The target is the protein-export protein SecB from Rhodospirillaceae.

Target sequence: MSQDTPAAGADRARPQAPLMISHQYTKDLSFEAPNTPQIFTQFTKQPEISINVDVKVEPVQENVFEVILHFEVDSRIGDTVAFLVELKYAAVVSVHVPEEHVRPMLLIEVPHLLFPYARNILSDTTRDAGFPPLMLQPLDFAAMYRNRFQAAQAQGPEDAPPVGHA

Starting nanobody, numbered sequentially along its chain: QVQLVESGGGLVQAGGSLRLSCAASGSIESFGIMGWYRQAPGKQRELVATILTPSLINYADSVKGRFTISRDNAKNTVYLQMNSLKPEDTAVYYCRHETLSIQNYQDYWGQGTQVTVSS

Predicted structure:
């Protein structure tokens, strides 16, 4: 029972990949713990964690973009800062999709792929700094995209600019 | 303060051509999607064309083949070449610039320029 070479499929059956990642890297990472060592005596209470997340896209060249996943984390016990961390985790990607799909590819799909790496960096950084490791829950980048764009859309269609005429 | 300023509108005969330009009156530092929209009297604003890069362009079906969008990244300017104009193209044309971010999303609109195509 031998199989000859698989049927020669035309190379037309291998479409170009819609997304390729050529580089992944930490663009910026900073950590501050301004109230050490005294803050460690206060860890009988649960810290309050505030996290801001954004996604930004920069051009590199034709159909090649830098997608930046940006975290700003503020950990406090009461009014006292335990730590502050900022992470910019990025990838260089190339896209081969119709124009109408480029925005969701760059603002949803790429951040989704980058998130586990950023999550691990934040966990390792906080643990290595002497704090309990920060363990982010999964983020819903699609929901973040829709909520922001729904707010912008509610302003646009019904708030037409003033009519200009002679 | 940043504003988009359209120019190049006016009155033209059917079959004629116009070239619209849109430039920022201040500094727009963010990369984004630029586009043209239009609104005829009594109608809703509709998409005409968008551009992110020269190979990432979208046209409304009603203008495909007649209109060409382009951009000059050095000048932060977007253009719309309108050929074979029809009376149905009569509208106020608006320039739009959208940044590519989620939380820092910015949505800039121009004040519009009138295009009138006589039959």
């Amino acid at each position: 029972m031998s199989q000859d070479t698989p049927a020669a499929g035309a190379d037309r059956a291998r479409p170009q990949a819609p997304l390729m990642i050529s580089h992944q890297y930490t663009k910026d990472l900073s950590f501050e713990a301004p109230n050490t060592p005294q803050i460690f005596t206060q860890f009988t209470k649960q810290p309050e964690i505030s996290i801001n997340v954004d996604v930004k896209v920069e051009p590199v060249q034709e159909n090649v973009f830098e997608v930046i996943l940006h975290f700003e984390v503020d950990s406090r016990i009461g009014d006292t800062v335990a730590f502050l961390v900022e992470l910019k985790y990025a990838a260089v990607v190339s896209v081969h999709v119709p124009e109408e799909h480029v925005r969701p590819m760059l603002l949803i799909e790429v951040p989704h792929l980058l998130f586990p790496y950023a999550r691990n960096i934040l966990s390792d950084t906080t643990r290595d700094a002497g704090f309990p490791p920060l363990m982010l829950q999964p983020l819903d980048f699609a929901a973040m995209y829709r909520n922001r764009f729904q707010a912008a859309q509610a302003q646009g269609p019904e708030d037409a600019p003033p009519v200009g005429h002679a | 303060q940043v504003q988009l300023v359209e120019s190049g509108g006016g009155l033209v005969q059917a079959g004629g051509s116009l070239r619209l330009s849109c430039a920022a009156s201040g500094s727009i530092e963010s990369f984004g999607i630029m586009g043209w929209y239009r609104q005829a009297p009594g109608k809703q604003r509709e998409l005409v064309a968008t551009i992110l890069t020269p190979s990432l362009i979208n046209y409304a079906d009603s203008v495909k083949g007649r209109f060409t969008i382009s951009r000059d990244n050095a000048k932060n300017t977007v253009y719309l070449q309108m050929n074979s104009l029809k009376p149905e193209d009569t509208a106020v044309y608006y320039c739009r610039h959208e940044t590519l971010s989620i939380q820092n999303y910015q949505d800039y609109w121009g004040q519009g320029t009138q295009v009138t195509v006589s039959s």

Nothing here is measured: every structure and every effect on binding is a model's prediction.

## Candidate 1: T53H

In the binder's CDR2, T53 hydrogen-bonds to target E62 and N63 and rests against F65. How would T53H change engagement with the target?

Result: Predicted engagement weakens sharply. The model cannot place this candidate reliably, perhaps because a histidine ring is too bulky where the small threonine fits. The starting design remains the incumbent.

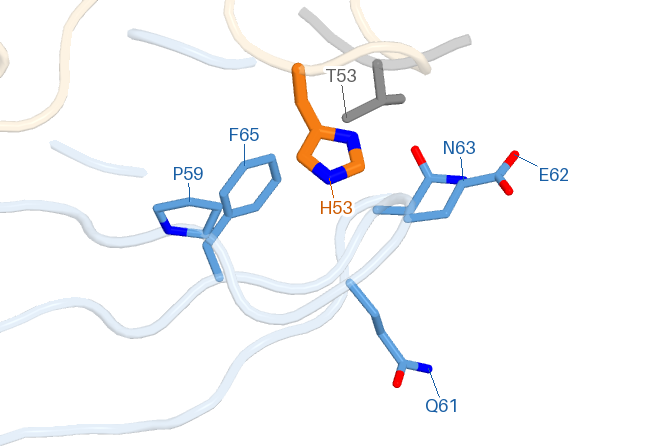
T53H near target E62, N63 and F65, with the old side chain in gray, the new one in orange and target residues in blue. These views use one predicted model apiece and draw its polar contacts as dashes; the text counts only contacts that most of the models share.

## Candidate 2: L100G

Binder L100, in CDR3, packs against target V57, and their backbones share a hydrogen bond. Is binding up, down or flat after L100G?

Result: Far down, by prediction, with no dependable bound structure. Glycine can still make backbone hydrogen bonds, so the likely costs are lost packing and a floppier loop. The incumbent stays.

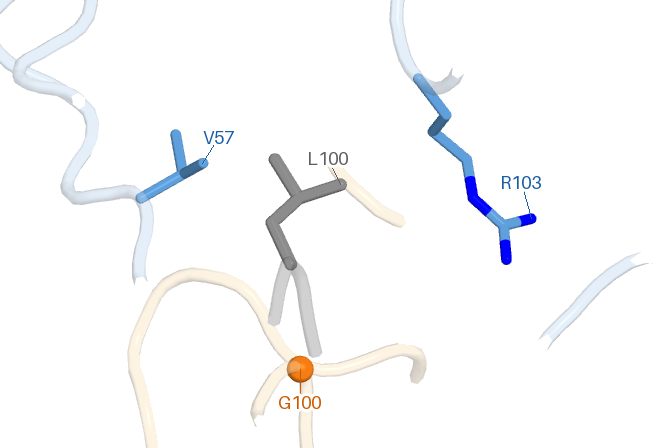
L100G beside target V57 and R103.

## Candidate 3: F31E

The ring of binder F31, in CDR1, lies against target P59 and F65. Should we expect F31E to boost binding?

Result: No, expect a steep decline. The modelled complex is uncertain, but a charged glutamate is probably a poor replacement for an aromatic ring on this nonpolar patch. F31 is kept.

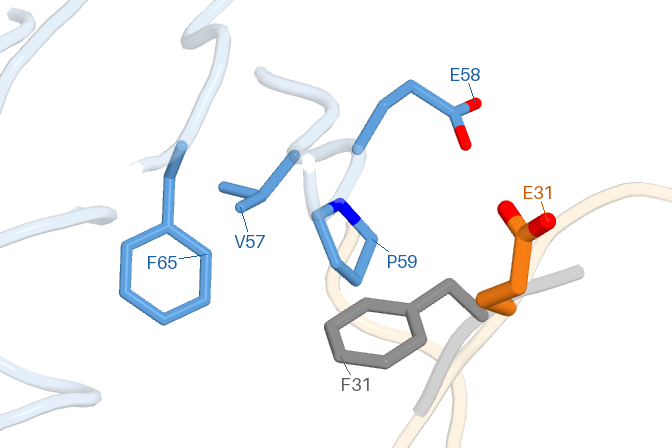
F31E with target V57, E58, P59 and F65.

## Candidate 4: T50D

Binder T50, in CDR2, forms a hydrogen bond with target E99. How does T50D compare with the incumbent?

Result: It is predicted to underperform, and it is set aside. Its contacts cannot be read with confidence, though trading a hydroxyl for a carboxylate plausibly turns the hydrogen bond to E99 into a repulsion.

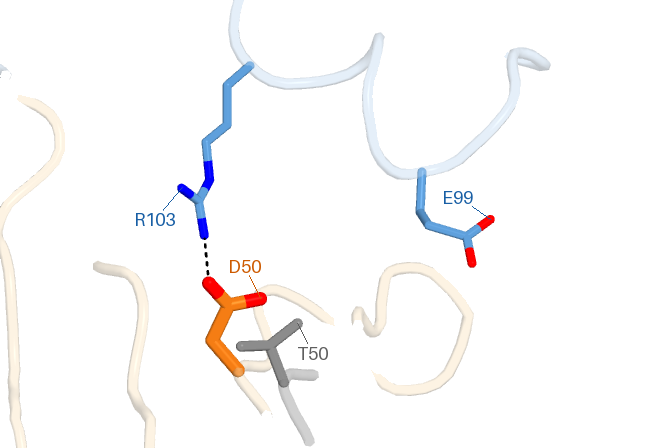
T50D near target E99 and R103.

## Candidate 5: L100M

Binder L100 meets target V57 through both its backbone and its side chain. With L100M, does the nanobody hold the target better or worse than the incumbent does?

Result: Better, the model predicts. M100 preserves both interactions with V57 and also reaches target R103 and L106. Its longer, unbranched side chain seems to fill this site more fully, outweighing the loss of a salt bridge between binder E29 and target K56. This candidate becomes the incumbent.

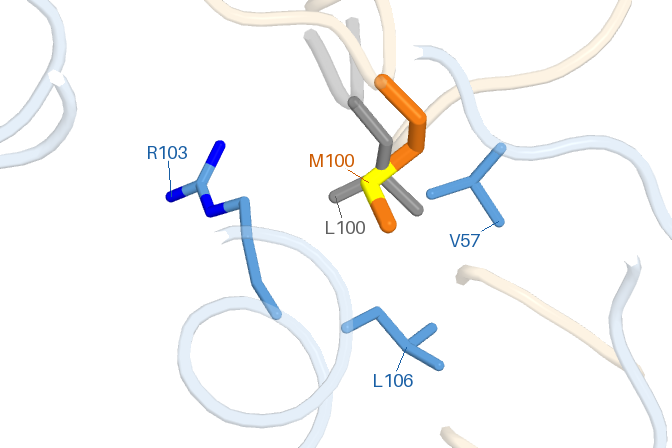
L100M among target V57, R103 and L106.

## Candidate 6: E29Q

In the incumbent, CDR1 residue E29 only grazes target K56. What would E29Q do to engagement?

Result: Predicted engagement is essentially unchanged. Q29 has no lasting contact with the target, while binder framework residue R45 picks up one with target P157. The charge at position 29 appears to contribute little, and the substitution is not adopted.

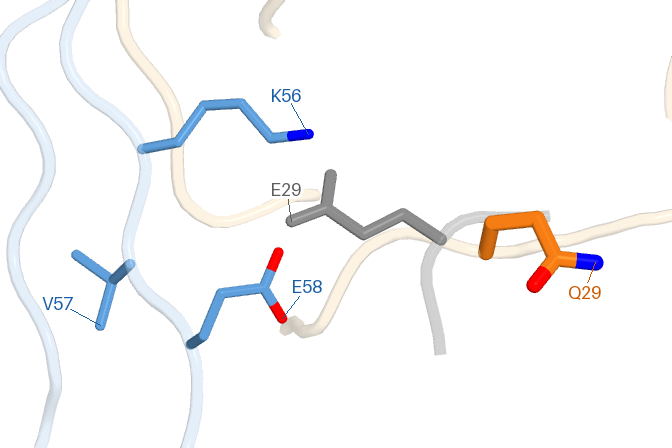
E29Q alongside target K56, V57 and E58.

## Candidate 7: I33M

Binder I33, in CDR1, leans on target R103. Does I33M send binding up or down, or leave it flat?

Result: About flat in the prediction. M33 just brushes target E99 and R103, and binder R45 again meets target P157. The extra reach apparently finds nothing useful to fill, and the incumbent keeps I33.

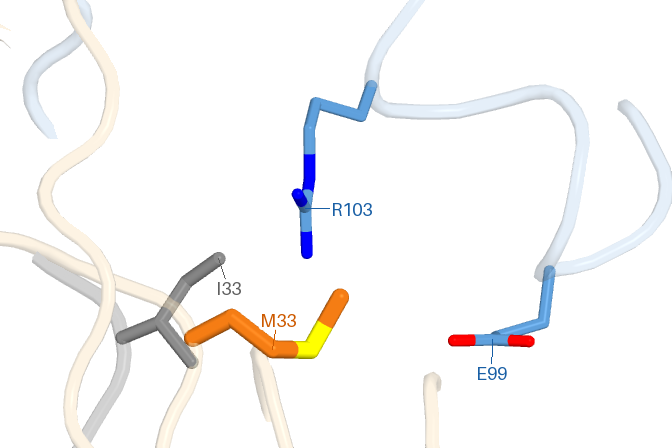
I33M next to target E99 and R103.

## Candidate 8: E98Y

Binder E98, in CDR3, makes a salt bridge with target R103. Is E98Y likely to boost binding?

Result: No, a large decline is expected, and no convincing bound arrangement emerges. Tyrosine removes the negative charge that pairs with R103 and adds bulk, either of which could be responsible. E98 stays.

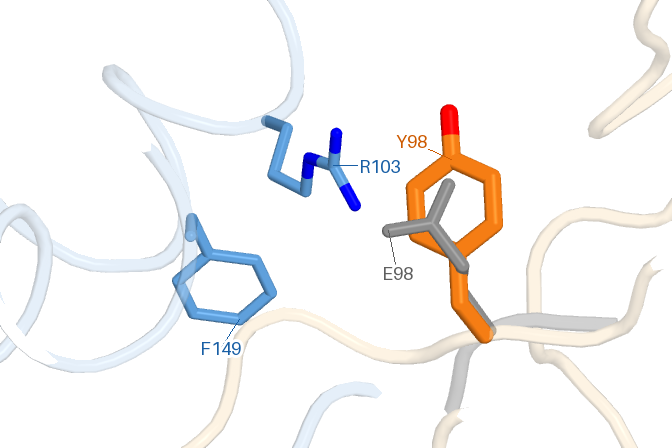
E98Y laid onto the earlier design's pose, with target R103 and F149.

## Candidate 9: F31D

The incumbent's F31 covers target V57, E58, P59 and F65. How does F31D fare against it?

Result: It is expected to underperform by a wide margin and is dropped. As with glutamate, the model finds no reliable placement. Both acids give up the ring's packing and would bring negative charge near target E58, which may explain their shared outcome.

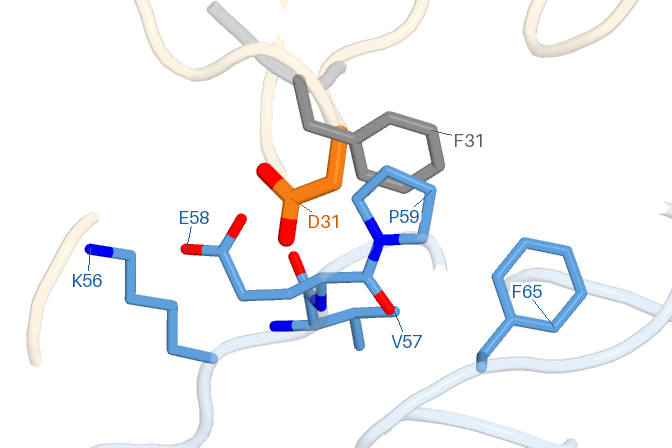
F31D superimposed on the earlier design's pose, near target V57, E58, P59 and F65.

## Candidate 10: I102D

Binder I102, in CDR3, hydrogen-bonds through its backbone to target D54 and V55, and nestles among V55, L107, M144 and Y145. Does the I102D candidate bind better or worse than the incumbent?

Result: Much worse, as computed, and the complex is too uncertain to interpret. Aspartate would presumably have to shed water to enter this hydrophobic pocket, close to the already negative D54. The incumbent stands.

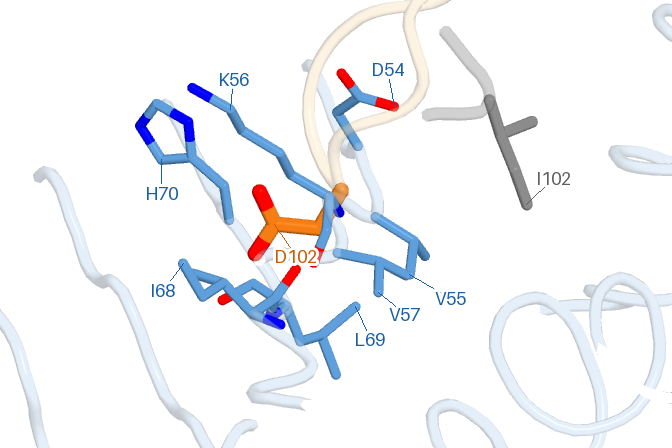
I102D overlaid on the earlier design's pose, with target residues including D54, V55, K56 and V57.

## Candidate 11: M100D

Binder M100 pairs with the backbone of target V57 and packs against V57, R103 and L106. How would M100D alter engagement?

Result: It greatly weakens modelled engagement, leaving no trustworthy pose. Although the positive R103 is nearby, a short, charged side chain probably cannot replace methionine's nonpolar packing. M100 is retained.

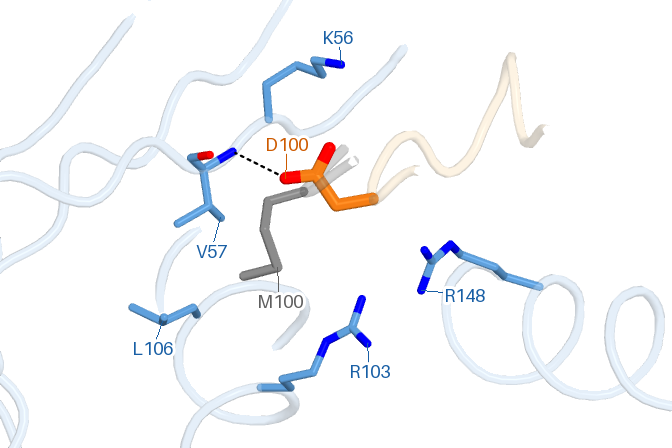
M100D with target K56, V57, R103, L106 and R148.

## Candidate 12: M100E

M100E puts a longer acid in place of the binder methionine that touches target V57, R103 and L106. Up, down or flat?

Result: Predicted binding is far down, again without a settled pose, so the incumbent holds. Glutamate is close to methionine in length, which points to charge as the problem. Together with leucine, glycine and aspartate, it suggests that this site prefers a sizeable nonpolar side chain.

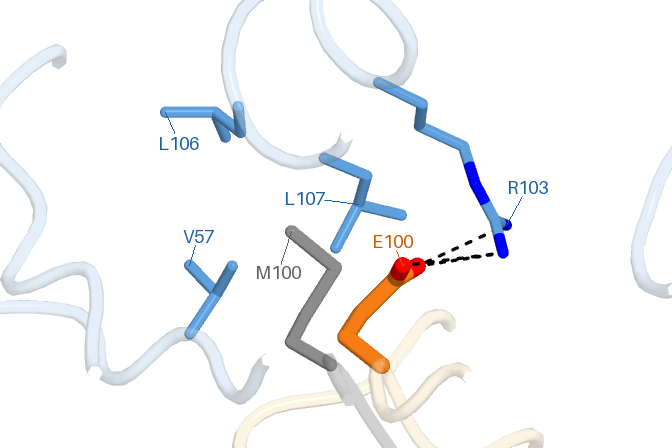
M100E amid target V57, R103, L106 and L107.

## Candidate 13: L52I

Binder L52, in CDR2, sits against target F65. Should we expect a boost from L52I?

Result: Yes, a boost is predicted. I52 still touches F65 and adds target E99 and V102. Nearby, binder P54 gains packing with target E62 as binder S55 loses it, and binder L56 meets target N63. The salt bridge from binder E29 to target K56 also returns. Branching closer to the backbone may seat the loop more snugly. L52I joins L100M in the incumbent.

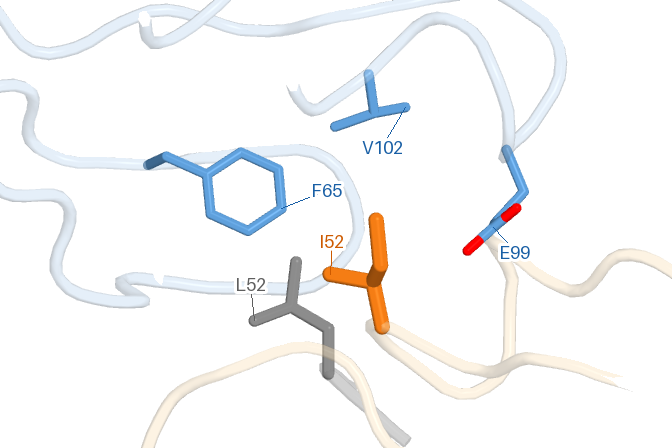
L52I beside target F65, E99 and V102.

## Candidate 14: I102L

Binder I102 occupies the pocket of target V55, L107, M144 and Y145, while its backbone hydrogen-bonds to D54, V55 and R148. How does I102L measure up to the incumbent?

Result: The two are predicted to be about level. L102 keeps most of these contacts but loses L107 and R148. Elsewhere, binder S101 meets target K56, the binder's E29 salt bridge disappears, and binder M100 parts from target L107. Given the contrast with aspartate, hydrophobic character seems to matter more here than exact branching. I102 is kept.

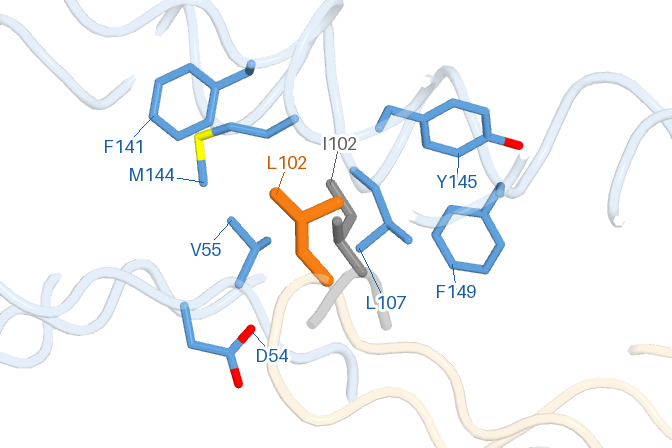
I102L with target residues including V55, L107, M144 and Y145.

## Candidate 15: L56F

Binder L56, in CDR2, lies across target N63, F65, E99 and V102. Does L56F leave the nanobody gripping the target better or worse than the incumbent?

Result: Better, the model predicts. F56 holds those contacts and extends to target V95, so the broader ring probably covers this largely nonpolar surface more completely. Binder T53 and S55 rearrange their hydrogen bonding with target E62 and both pack against it, while binder E29 loses its salt bridge to target K56. The substitution is carried forward.

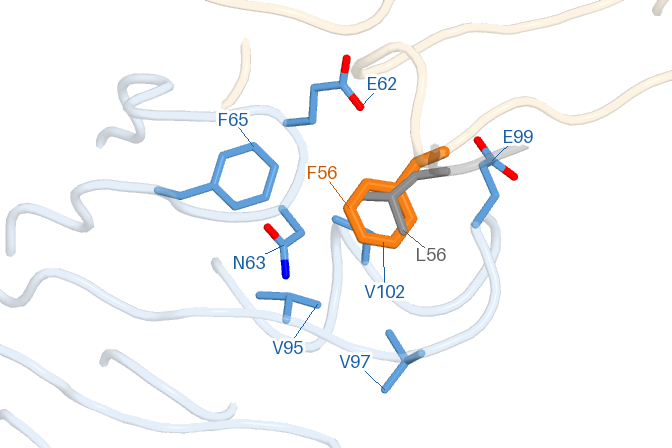
L56F with target residues including N63, F65, V95, E99 and V102.

## The final design and what SecB favors

The best design overall is L52I+L56F+L100M. It is predicted to bind far better than the starting nanobody, and its interface is modelled with confidence.

Final sequence: QVQLVESGGGLVQAGGSLRLSCAASGSIESFGIMGWYRQAPGKQRELVATIITPSFINYADSVKGRFTISRDNAKNTVYLQMNSLKPEDTAVYYCRHETMSIQNYQDYWGQGTQVTVSS

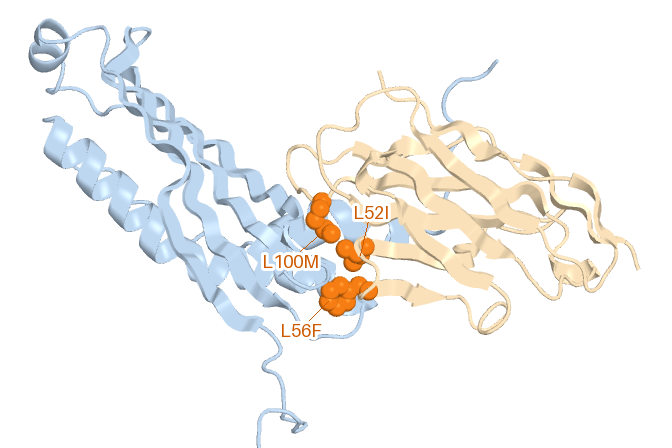
The whole final complex, with the target in pale blue, the binder in pale orange and the side chains of L52I+L56F+L100M as orange spheres.

The predictions favor fuller hydrophobic coverage of two regions. Around target F65, they favor an aromatic ring at binder position 31, isoleucine at 52 and phenylalanine at 56. Between the target strand carrying V55 and V57 and the neighboring helices, they favor a long nonpolar side chain at binder position 100, with methionine the best of those tried, and either isoleucine or leucine at 102. Backbone hydrogen bonds from CDR3 to target D54 and V57 accompany this packing.

They also favor keeping the binder's polar partners: T50 for target E99, the compact T53 for target E62, and the acidic E98 for target R103. Binder positions 29 and 33 seem more forgiving, though each is probed with only one mild substitution.

The changes to avoid in the binder, on these predictions, are acids at 31, 50, 100 or 102, glycine at 100, and bulky rings such as histidine at 53 or tyrosine at 98.